The target is a bacterial 2-oxoacid dehydrogenase acyltransferase catalytic domain-containing protein.

Target sequence: MKLTYLPFFIKALIIALKEFPVFNASLDDERKEILLKRYYHIGIAVDTPDGLIVPVIRHADRKTVFQLAEEISQLTMQAWEGKLTLNQITGGTFTISNVGPIGSLLATPIINHPEAAILTLHKMEPRMVVRNREGVIRLMMNMALSFDHRIIDGADAIRFTNRMRQLLENPDLLWAEMI

Starting minibinder sequence: MEIVVDLHDFMKSILKLLLREMKEMAKEDERNGDNTDDFEKAMRILDSFFEEFKELFHGVENDPDFKEFMDMFKEVKKELKDLKKEFKKFDDRR

Co-folded model of the target and the binder:
């Protein structure tokens, strides 16, 4: 079992989803309705030899970072072994795709229908950046948000991603939600 | 839509919060006795995070922030081992 940044990222994500509910929504095409959801089932995309599969962490907002880390590890292992059940891959409300471990800097996965958005986490790596007119090394990550324009407009997407950046760059804002 | 995020302080804060939580788990296990499975799971999680962090700084190990992280990992691992030794000495006296 590996602890990565992903459980803490999920905590930041849930705060942002609570503030911007349209990103946690789905579109009911038959009824032409937007379904806003007040539960948070976070899909974690796993690229397996048999293809992409998206196990779901149910009620991720109710779990500690240690519970999330253990569940991510277990679900990822089950995905690789082909042992996920249908209940484990359905009912997600938002999906994270963590493609950083495979070295991608720019991949953008397709939204997991009927969800409204997917957030792609690229490789976290040290980069030389300028701070106070000096070159310094910081841990940097590119993120890509893909969203359904029928539900979510560009202004909402900008505010959501700015909130995510704020939470991630100012982690004191997260401490009350972790563990 | 794409953004770039500076996760440097995020990773430092996560490490500090993890280490604080593991110290609290170690104190709780010591007082409650036989709940060592949660502590051992948390230690494995810390070790995995430590190895991932080392890989992120591969090739730039002279960075002052990397050295700070490494010192912090070493101190907390020593503290946790010392706490476990004190718990074992208390049990042996019974």
């Amino acid at each position: 079992m590996k602890l990565t940044y992903l459980p803490f990222f999920i905590k930041a994500l849930i705060i942002a989803l609570k503030e911007f509910p349209v990103f946690n929504a789905s579109l009911d095409d038959e009824r032409k309705e937007i379904l806003l959801k007040r539960y948070y089932h976070i899909g974690i995309a796993v690229d397996t030899p048999d293809g992409l599969i998206v196990p779901v962490i149910r009620h991720a907002d109710r779990k500690t970072v240690f519970q999330l880390a253990e569940e991510i590890s277990q679900l990822t292992m089950q995905a690789w072994e082909g042992k996920l059940t249908l209940n484990q891959i359905t009912g997600g409300t938002f999906t994270i795709s963590n493609v950083g471990p495979i070295g991608s800097l720019l991949a953008t996965p397709i939204i997991n229908h009927p969800e409204a958005a997917i957030l792609t986490l690229h490789k976290m790596e040290p980069r030389m950046v300028v701070r106070n007119r000096e070159g310094v090394i910081r841990l940097m990550m590119n993120m890509a948000l893909s969203f359904d324009h029928r539900i979510i407009d560009g202004a909402d997407a900008i505010r959501f991603t700015n909130r995510m950046r704020q939470l991630l760059e100012n982690p004191d804002l997260l401490w009350a939600e972790m563990i | 839509m794409e953004i770039v995020v500076d996760l440097h302080d995020f990773m430092k804060s996560i490490l500090k919060l993890l280490l604080r939580e593991m110290k609290e788990m170690a104190k709780e296990d010591e007082r409650n006795g036989d709940n060592t499975d949660d502590f051992e799971k948390a230690m494995r999680i810390l070790d995995s995070f430590f190895e991932e962090f080392k890989e992120l700084f591969h090739g730039v190990e002279n960075d002052p922030d990397f050295k700070e992280f490494m010192d912090m990992f070493k101190e907390v691992k020593k503290e946790l081992k010392d706490l476990k030794k004190e718990f074992k000495k208390f049990d042996d006296r019974r």

All structures and binding effects described here were computed and would need experiments to confirm them.

The first variant combined the binder edits Leu7Glu and Met11Asn and was predicted to impair binding severely. Leu7, in the loop after the binder's opening strand, had rested against target Met124, Met141 and Leu168, while Met11, in the first helix, had touched target Met124 and Leu139. The variant could not be placed reliably on the target, plausibly because polar side chains suited this hydrophobic patch poorly. The starting sequence remained the best design so far.

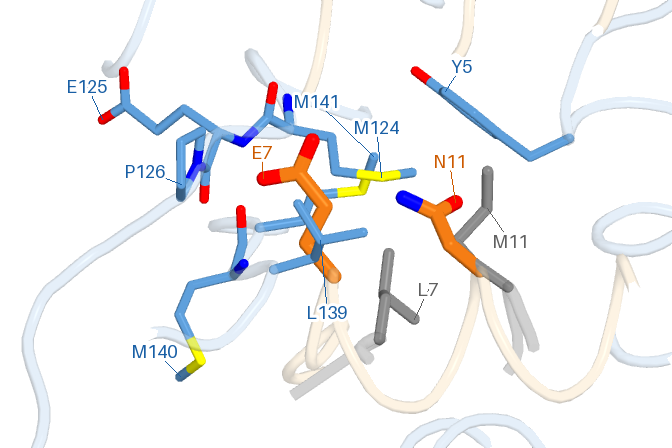
Leu7Glu and Met11Asn, overlaid on the earlier design's pose near target Met124, Leu139 and Met141, with old side chains gray, new ones orange and target residues blue. Dashes in these pictures mark polar contacts in a single prediction; the text counts only contacts that most of the models share.

Glu2Tyr, Glu21Arg and Ala42Gly together left the ranking essentially unchanged. On the binder's strand, Tyr2 traded contact with target Ala144 for a hydrogen bond to target Asn142. In the helices, Arg21 kept target Phe66 but lost Ile179, and Gly42 only grazed Phe66. Gains and losses may have cancelled, and the edits were not kept.

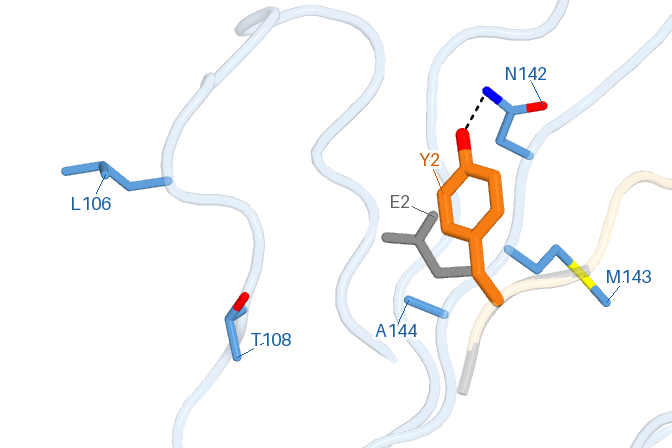
Glu2Tyr beside target Asn142 and Ala144.

The variant with Leu7Tyr, Glu21Asp and Phe57Tyr ranked worse and was dropped. Tyr7 retained leucine's partners and added packing against target Leu139, Tyr57 still touched that same residue, and the shorter Asp21 no longer reached target Ile179. A bulky, hydroxyl-bearing ring may have fitted poorly at position 7, but the contacts offered no clear explanation.

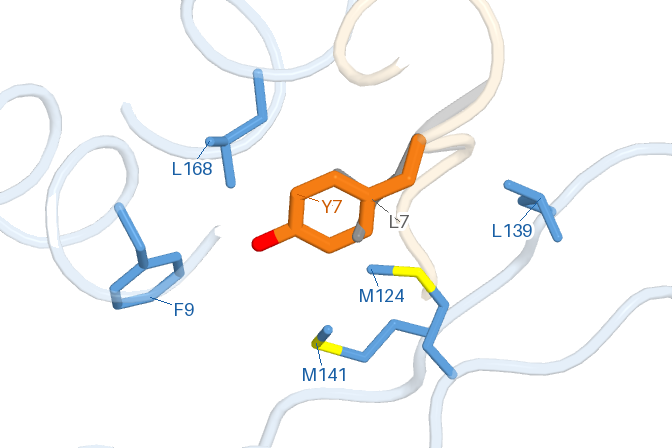
Leu7Tyr among target Met124, Leu139, Met141 and Leu168.

Pairing Val5Leu with Leu17Tyr was predicted to strengthen binding. Leu5 preserved the strand's backbone hydrogen bond to target Met141 and its packing on Met143 and Arg165, though it lost Leu168 and Glu169. In the first helix, Leu17 had touched target Trp175 and Met178, and tyrosine reached Phe8 and Val65 as well. The larger ring may have covered this hydrophobic surface more fully, although neither edit was tried alone. This variant became the best design so far.

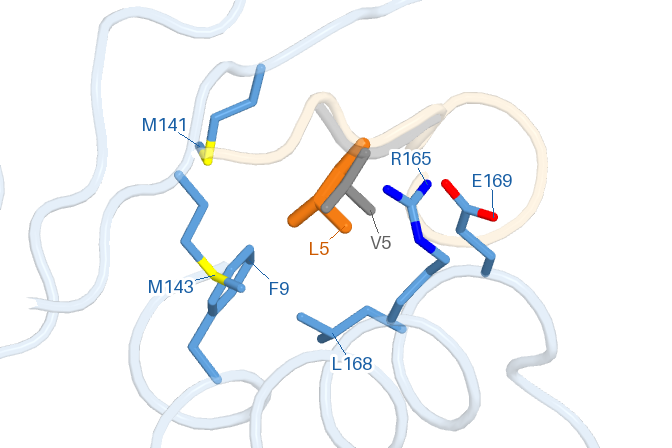
Val5Leu near target Met141, Met143 and Arg165.

Ile3Gly with Ile45Val made little difference to predicted binding and was not retained. Gly3 gave up packing against target Met143, Thr161 and Arg165 but kept its backbone hydrogen bond to Met143. Val45, in the second helix, held on to target Phe66 and lost Ala69. Backbone pairing apparently mattered more than the side chain at position 3.

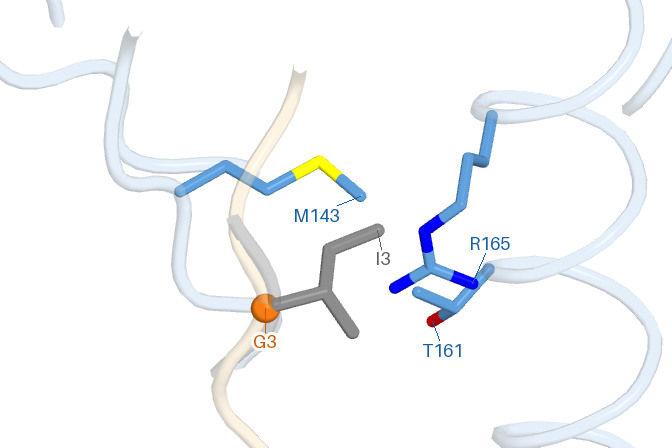
Ile3Gly beside target Met143, Thr161 and Arg165.

A variant carrying Met1Ser, His8Asp and Ser13Lys ranked about level with the best design so far, which stayed in place. Ser1 kept the backbone bond to target Leu145 but shed packing on Ala157, Ile158 and Thr161. Asp8 gained a salt bridge to target Arg138, while Lys13 exchanged a hydrogen bond with target Trp175 for a salt bridge to Asp172. The new charge pairs may merely have offset the losses.

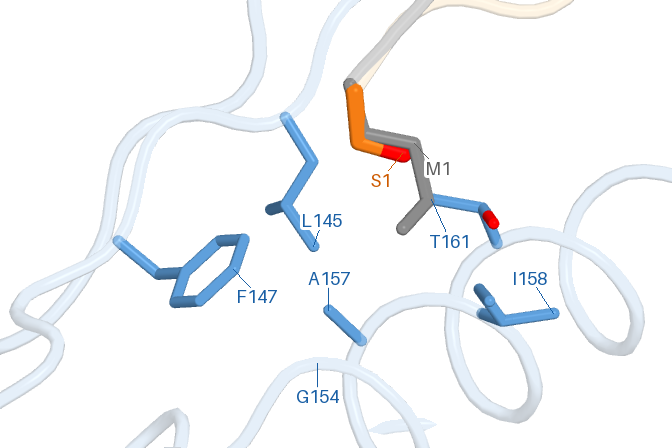
Met1Ser near target Leu145, Ala157, Ile158 and Thr161.

With Ile3Asp and Met25Ile, predicted binding again held steady, and neither edit was adopted. Asp3 replaced isoleucine's packing with a salt bridge to target Arg165 while the backbone pairing persisted, further suggesting a tolerant position. Ile25, in the first helix, kept a hydrophobic side chain against target Phe66, as methionine had.

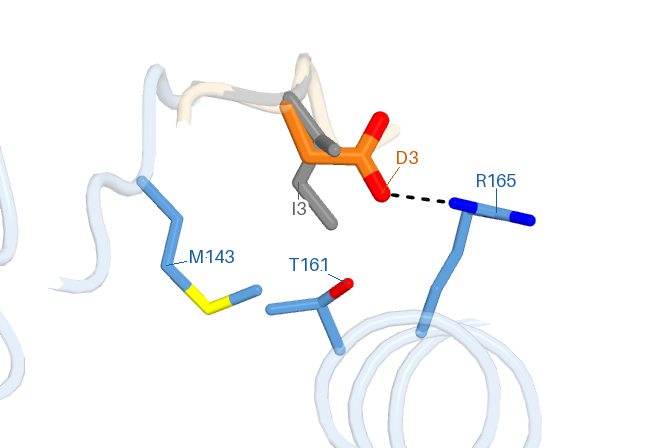
Ile3Asp next to target Met143 and Arg165.

Ile14Met, Arg20Ile and Ile45Leu produced neither a better nor a poorer predicted binder. Met14 added target Tyr5 to its contacts with Phe8 and Trp175, and Leu45 added target Thr4 to Phe66 and Ala69. Arg20 had only brushed target Trp175, and Ile20 found no lasting partner. These hydrophobic sites seemed adequately filled already, and the edits were set aside.

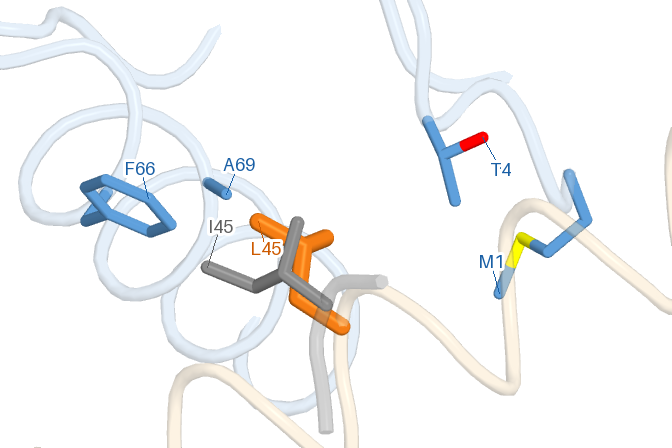
Ile45Leu near target Thr4, Phe66 and Ala69.

The combination of Ile3Val, Asp9Val and Phe57Tyr was predicted to improve binding. Val3, a good strand former, still touched target Met143 and Thr161, though not Arg165. Val9 gave up aspartate's salt bridge to target Arg138 and lay against Pro171, a nonpolar neighbor that may have suited it. Tyr57 stayed on target Leu139, and binder Glu52 gained a hydrogen bond to the backbone of target Leu3. No single edit could be credited, and all three were carried into the new best design so far.

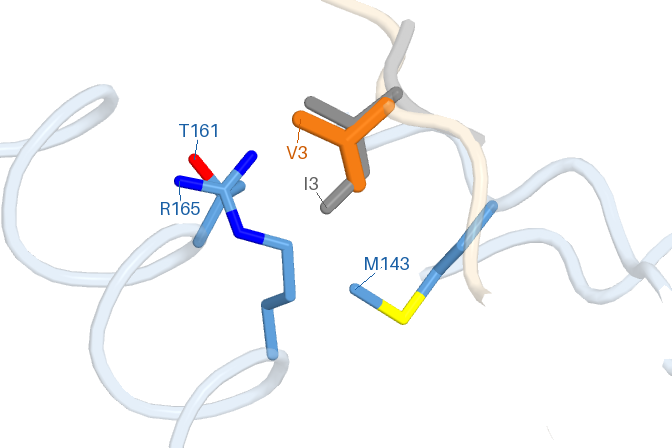
Ile3Val beside target Met143 and Thr161.

Met1Ser, Ser13Lys and Met25Glu together gave a poorer predicted binder, which was discarded. Ser1 hydrogen-bonded to target Thr161 but lost Ile158. Lys13 again left target Trp175 and paired with Asp172, and Glu25 made no sustained contact where methionine had covered target Phe66. Because the first two edits had been tolerated in an earlier combination, losing that hydrophobic cover was a plausible cause.

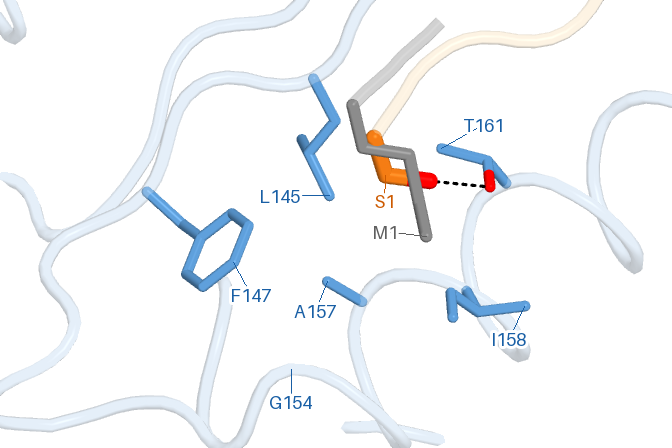
Met1Ser near target Ala157, Ile158 and Thr161.

Ile14Ala, Phe49Ala and Leu56Phe were predicted to weaken binding and were not kept. Ala14 still touched target Phe8 and Trp175, and Ala49 still touched target Thr4. Phe56, in the second helix, added target Tyr5 to Met124 and Leu139. No partners were lost at these positions, so the contacts did not explain the result, though two small alanines may have left gaps at the interface or between the binder's helices.

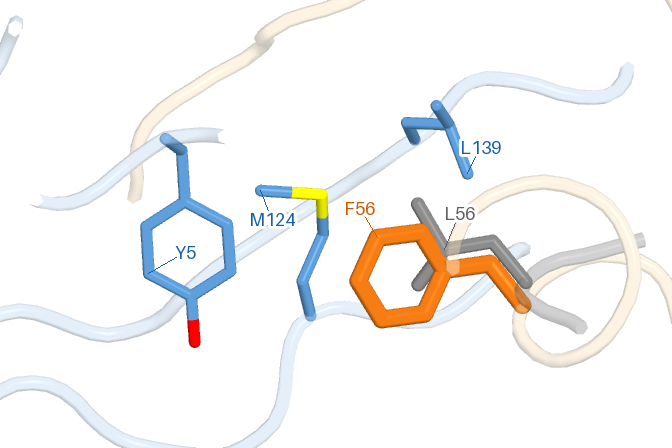
Leu56Phe among target Tyr5, Met124 and Leu139.

Ser13Lys and Met25Glu, this time with Met1 intact, ranked worse than the best design so far, which again stayed. Lys13 paired with target Asp172, but binder positions 13 and 14 both lost target Trp175, and Glu25 lost target Phe66. The pair was therefore enough for a predicted penalty without Met1Ser, with the charge at position 25 still the likelier cause.

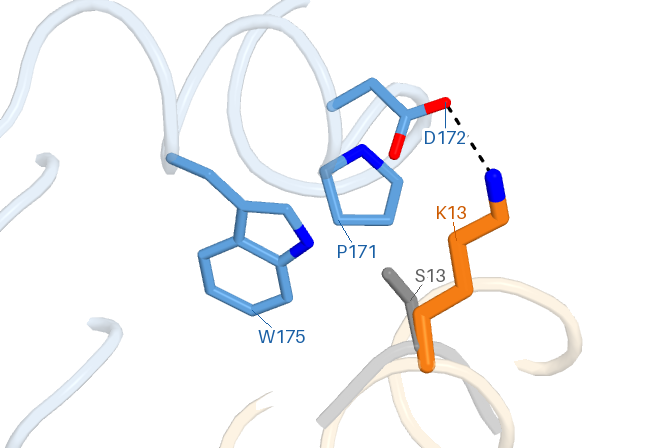
Ser13Lys near target Pro171, Asp172 and Trp175.

Phe10Asp with Glu52Asp was predicted to impair binding, and the variant was dropped. Phe10, in the first helix, had nestled against target Phe8, Phe9 and Leu168, whereas aspartate only skimmed target Glu169. The shorter Asp52 kept a hydrogen bond to target Thr4 but lost glutamate's bonds to the backbone of target Lys2, Leu3 and Thr4. The binder also shifted, its Met1 pairing with target Phe147 instead of Leu145. Either edit could have removed an anchor.

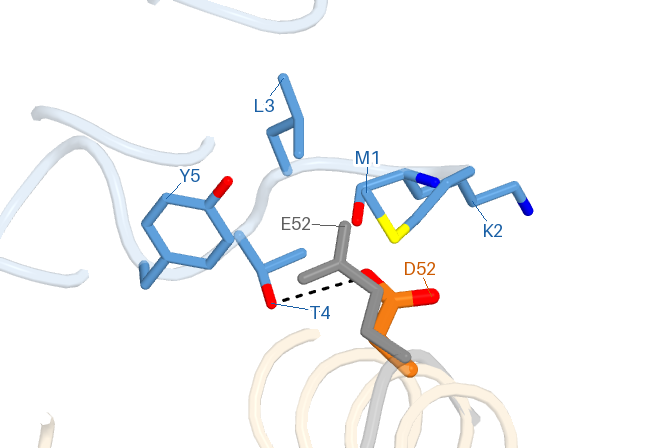
Glu52Asp beside target Lys2, Leu3 and Thr4.

Asp6Val and Lys41Asn had no clear effect on the ranking and were not adopted. At the strand's end, Val6 lost salt bridges to target Arg131 and Arg138 but kept the backbone hydrogen bond to Glu169. Asn41 lost lysine's salt bridge to target Glu70. These charge pairs seemed dispensable, perhaps because water competed for them.

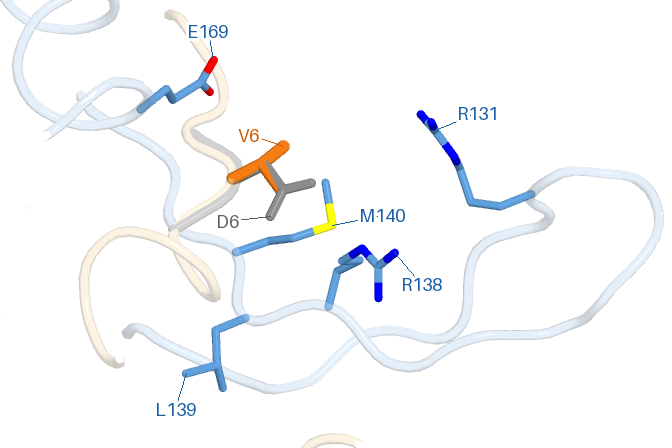
Asp6Val near target Arg131, Arg138 and Glu169.

The variant with Met1Phe, Met25Phe and Phe49Tyr was a poorer predicted binder. Phe1 kept target Ile158 and Thr161 but lost Ala157, and Tyr49 scarcely reached target Thr4. Phe25 still met target Phe66, although nearby binder Met22 no longer did. Rigid rings may have fitted less readily than flexible methionines, but the three effects could not be separated.

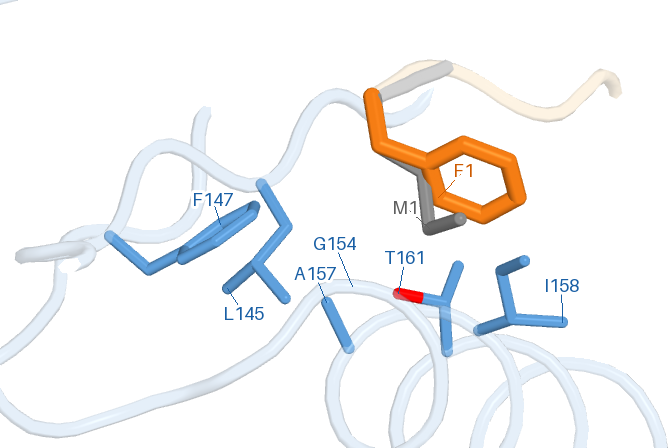
Met1Phe near target Ala157, Ile158 and Thr161.

The best design overall carried Ile3Val, Val5Leu, Asp9Val, Leu17Tyr and Phe57Tyr, and it ranked better than the start, with a confidently modelled interface.

Final sequence: MEVVLDLHVFMKSILKYLLREMKEMAKEDERNGDNTDDFEKAMRILDSFFEEFKELYHGVENDPDFKEFMDMFKEVKKELKDLKKEFKKFDDRR

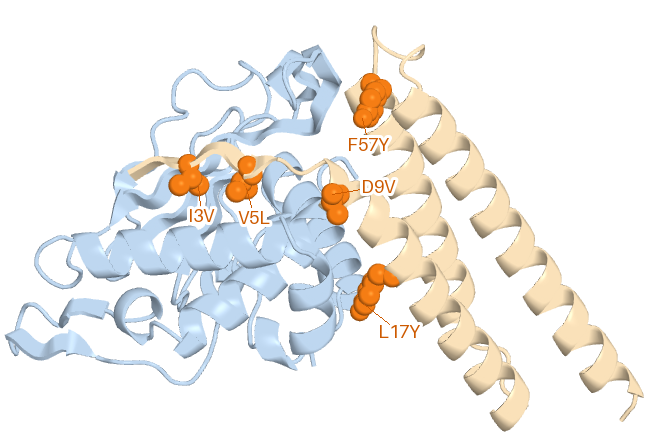
The final complex, with the target pale blue, the binder pale orange and side chains that differ from the start as orange spheres.

The predictions favored a binder whose positions 1, 3, 5 and 7 paired through their backbone with target Leu145, Met143, Met141 and Leu139, with considerable side-chain freedom at position 3. They favored hydrophobic residues at binder positions 7 and 11 against target Met124, and at position 10 against target Phe8, Phe9 and Leu168. The preferred design also placed Tyr17 by target Trp175 and Met178, a nonpolar residue at position 25 on target Phe66, and a full-length Glu52 along the target's N-terminal backbone.

Although edits were always tested in groups, the predictions argued against polar or charged replacements at binder positions 7, 10, 11 and 25, and against shrinking positions 14 and 49 together to alanine. Extra aromatic bulk did not help everywhere, and salt bridges appeared to matter less than well-fitted hydrophobic packing.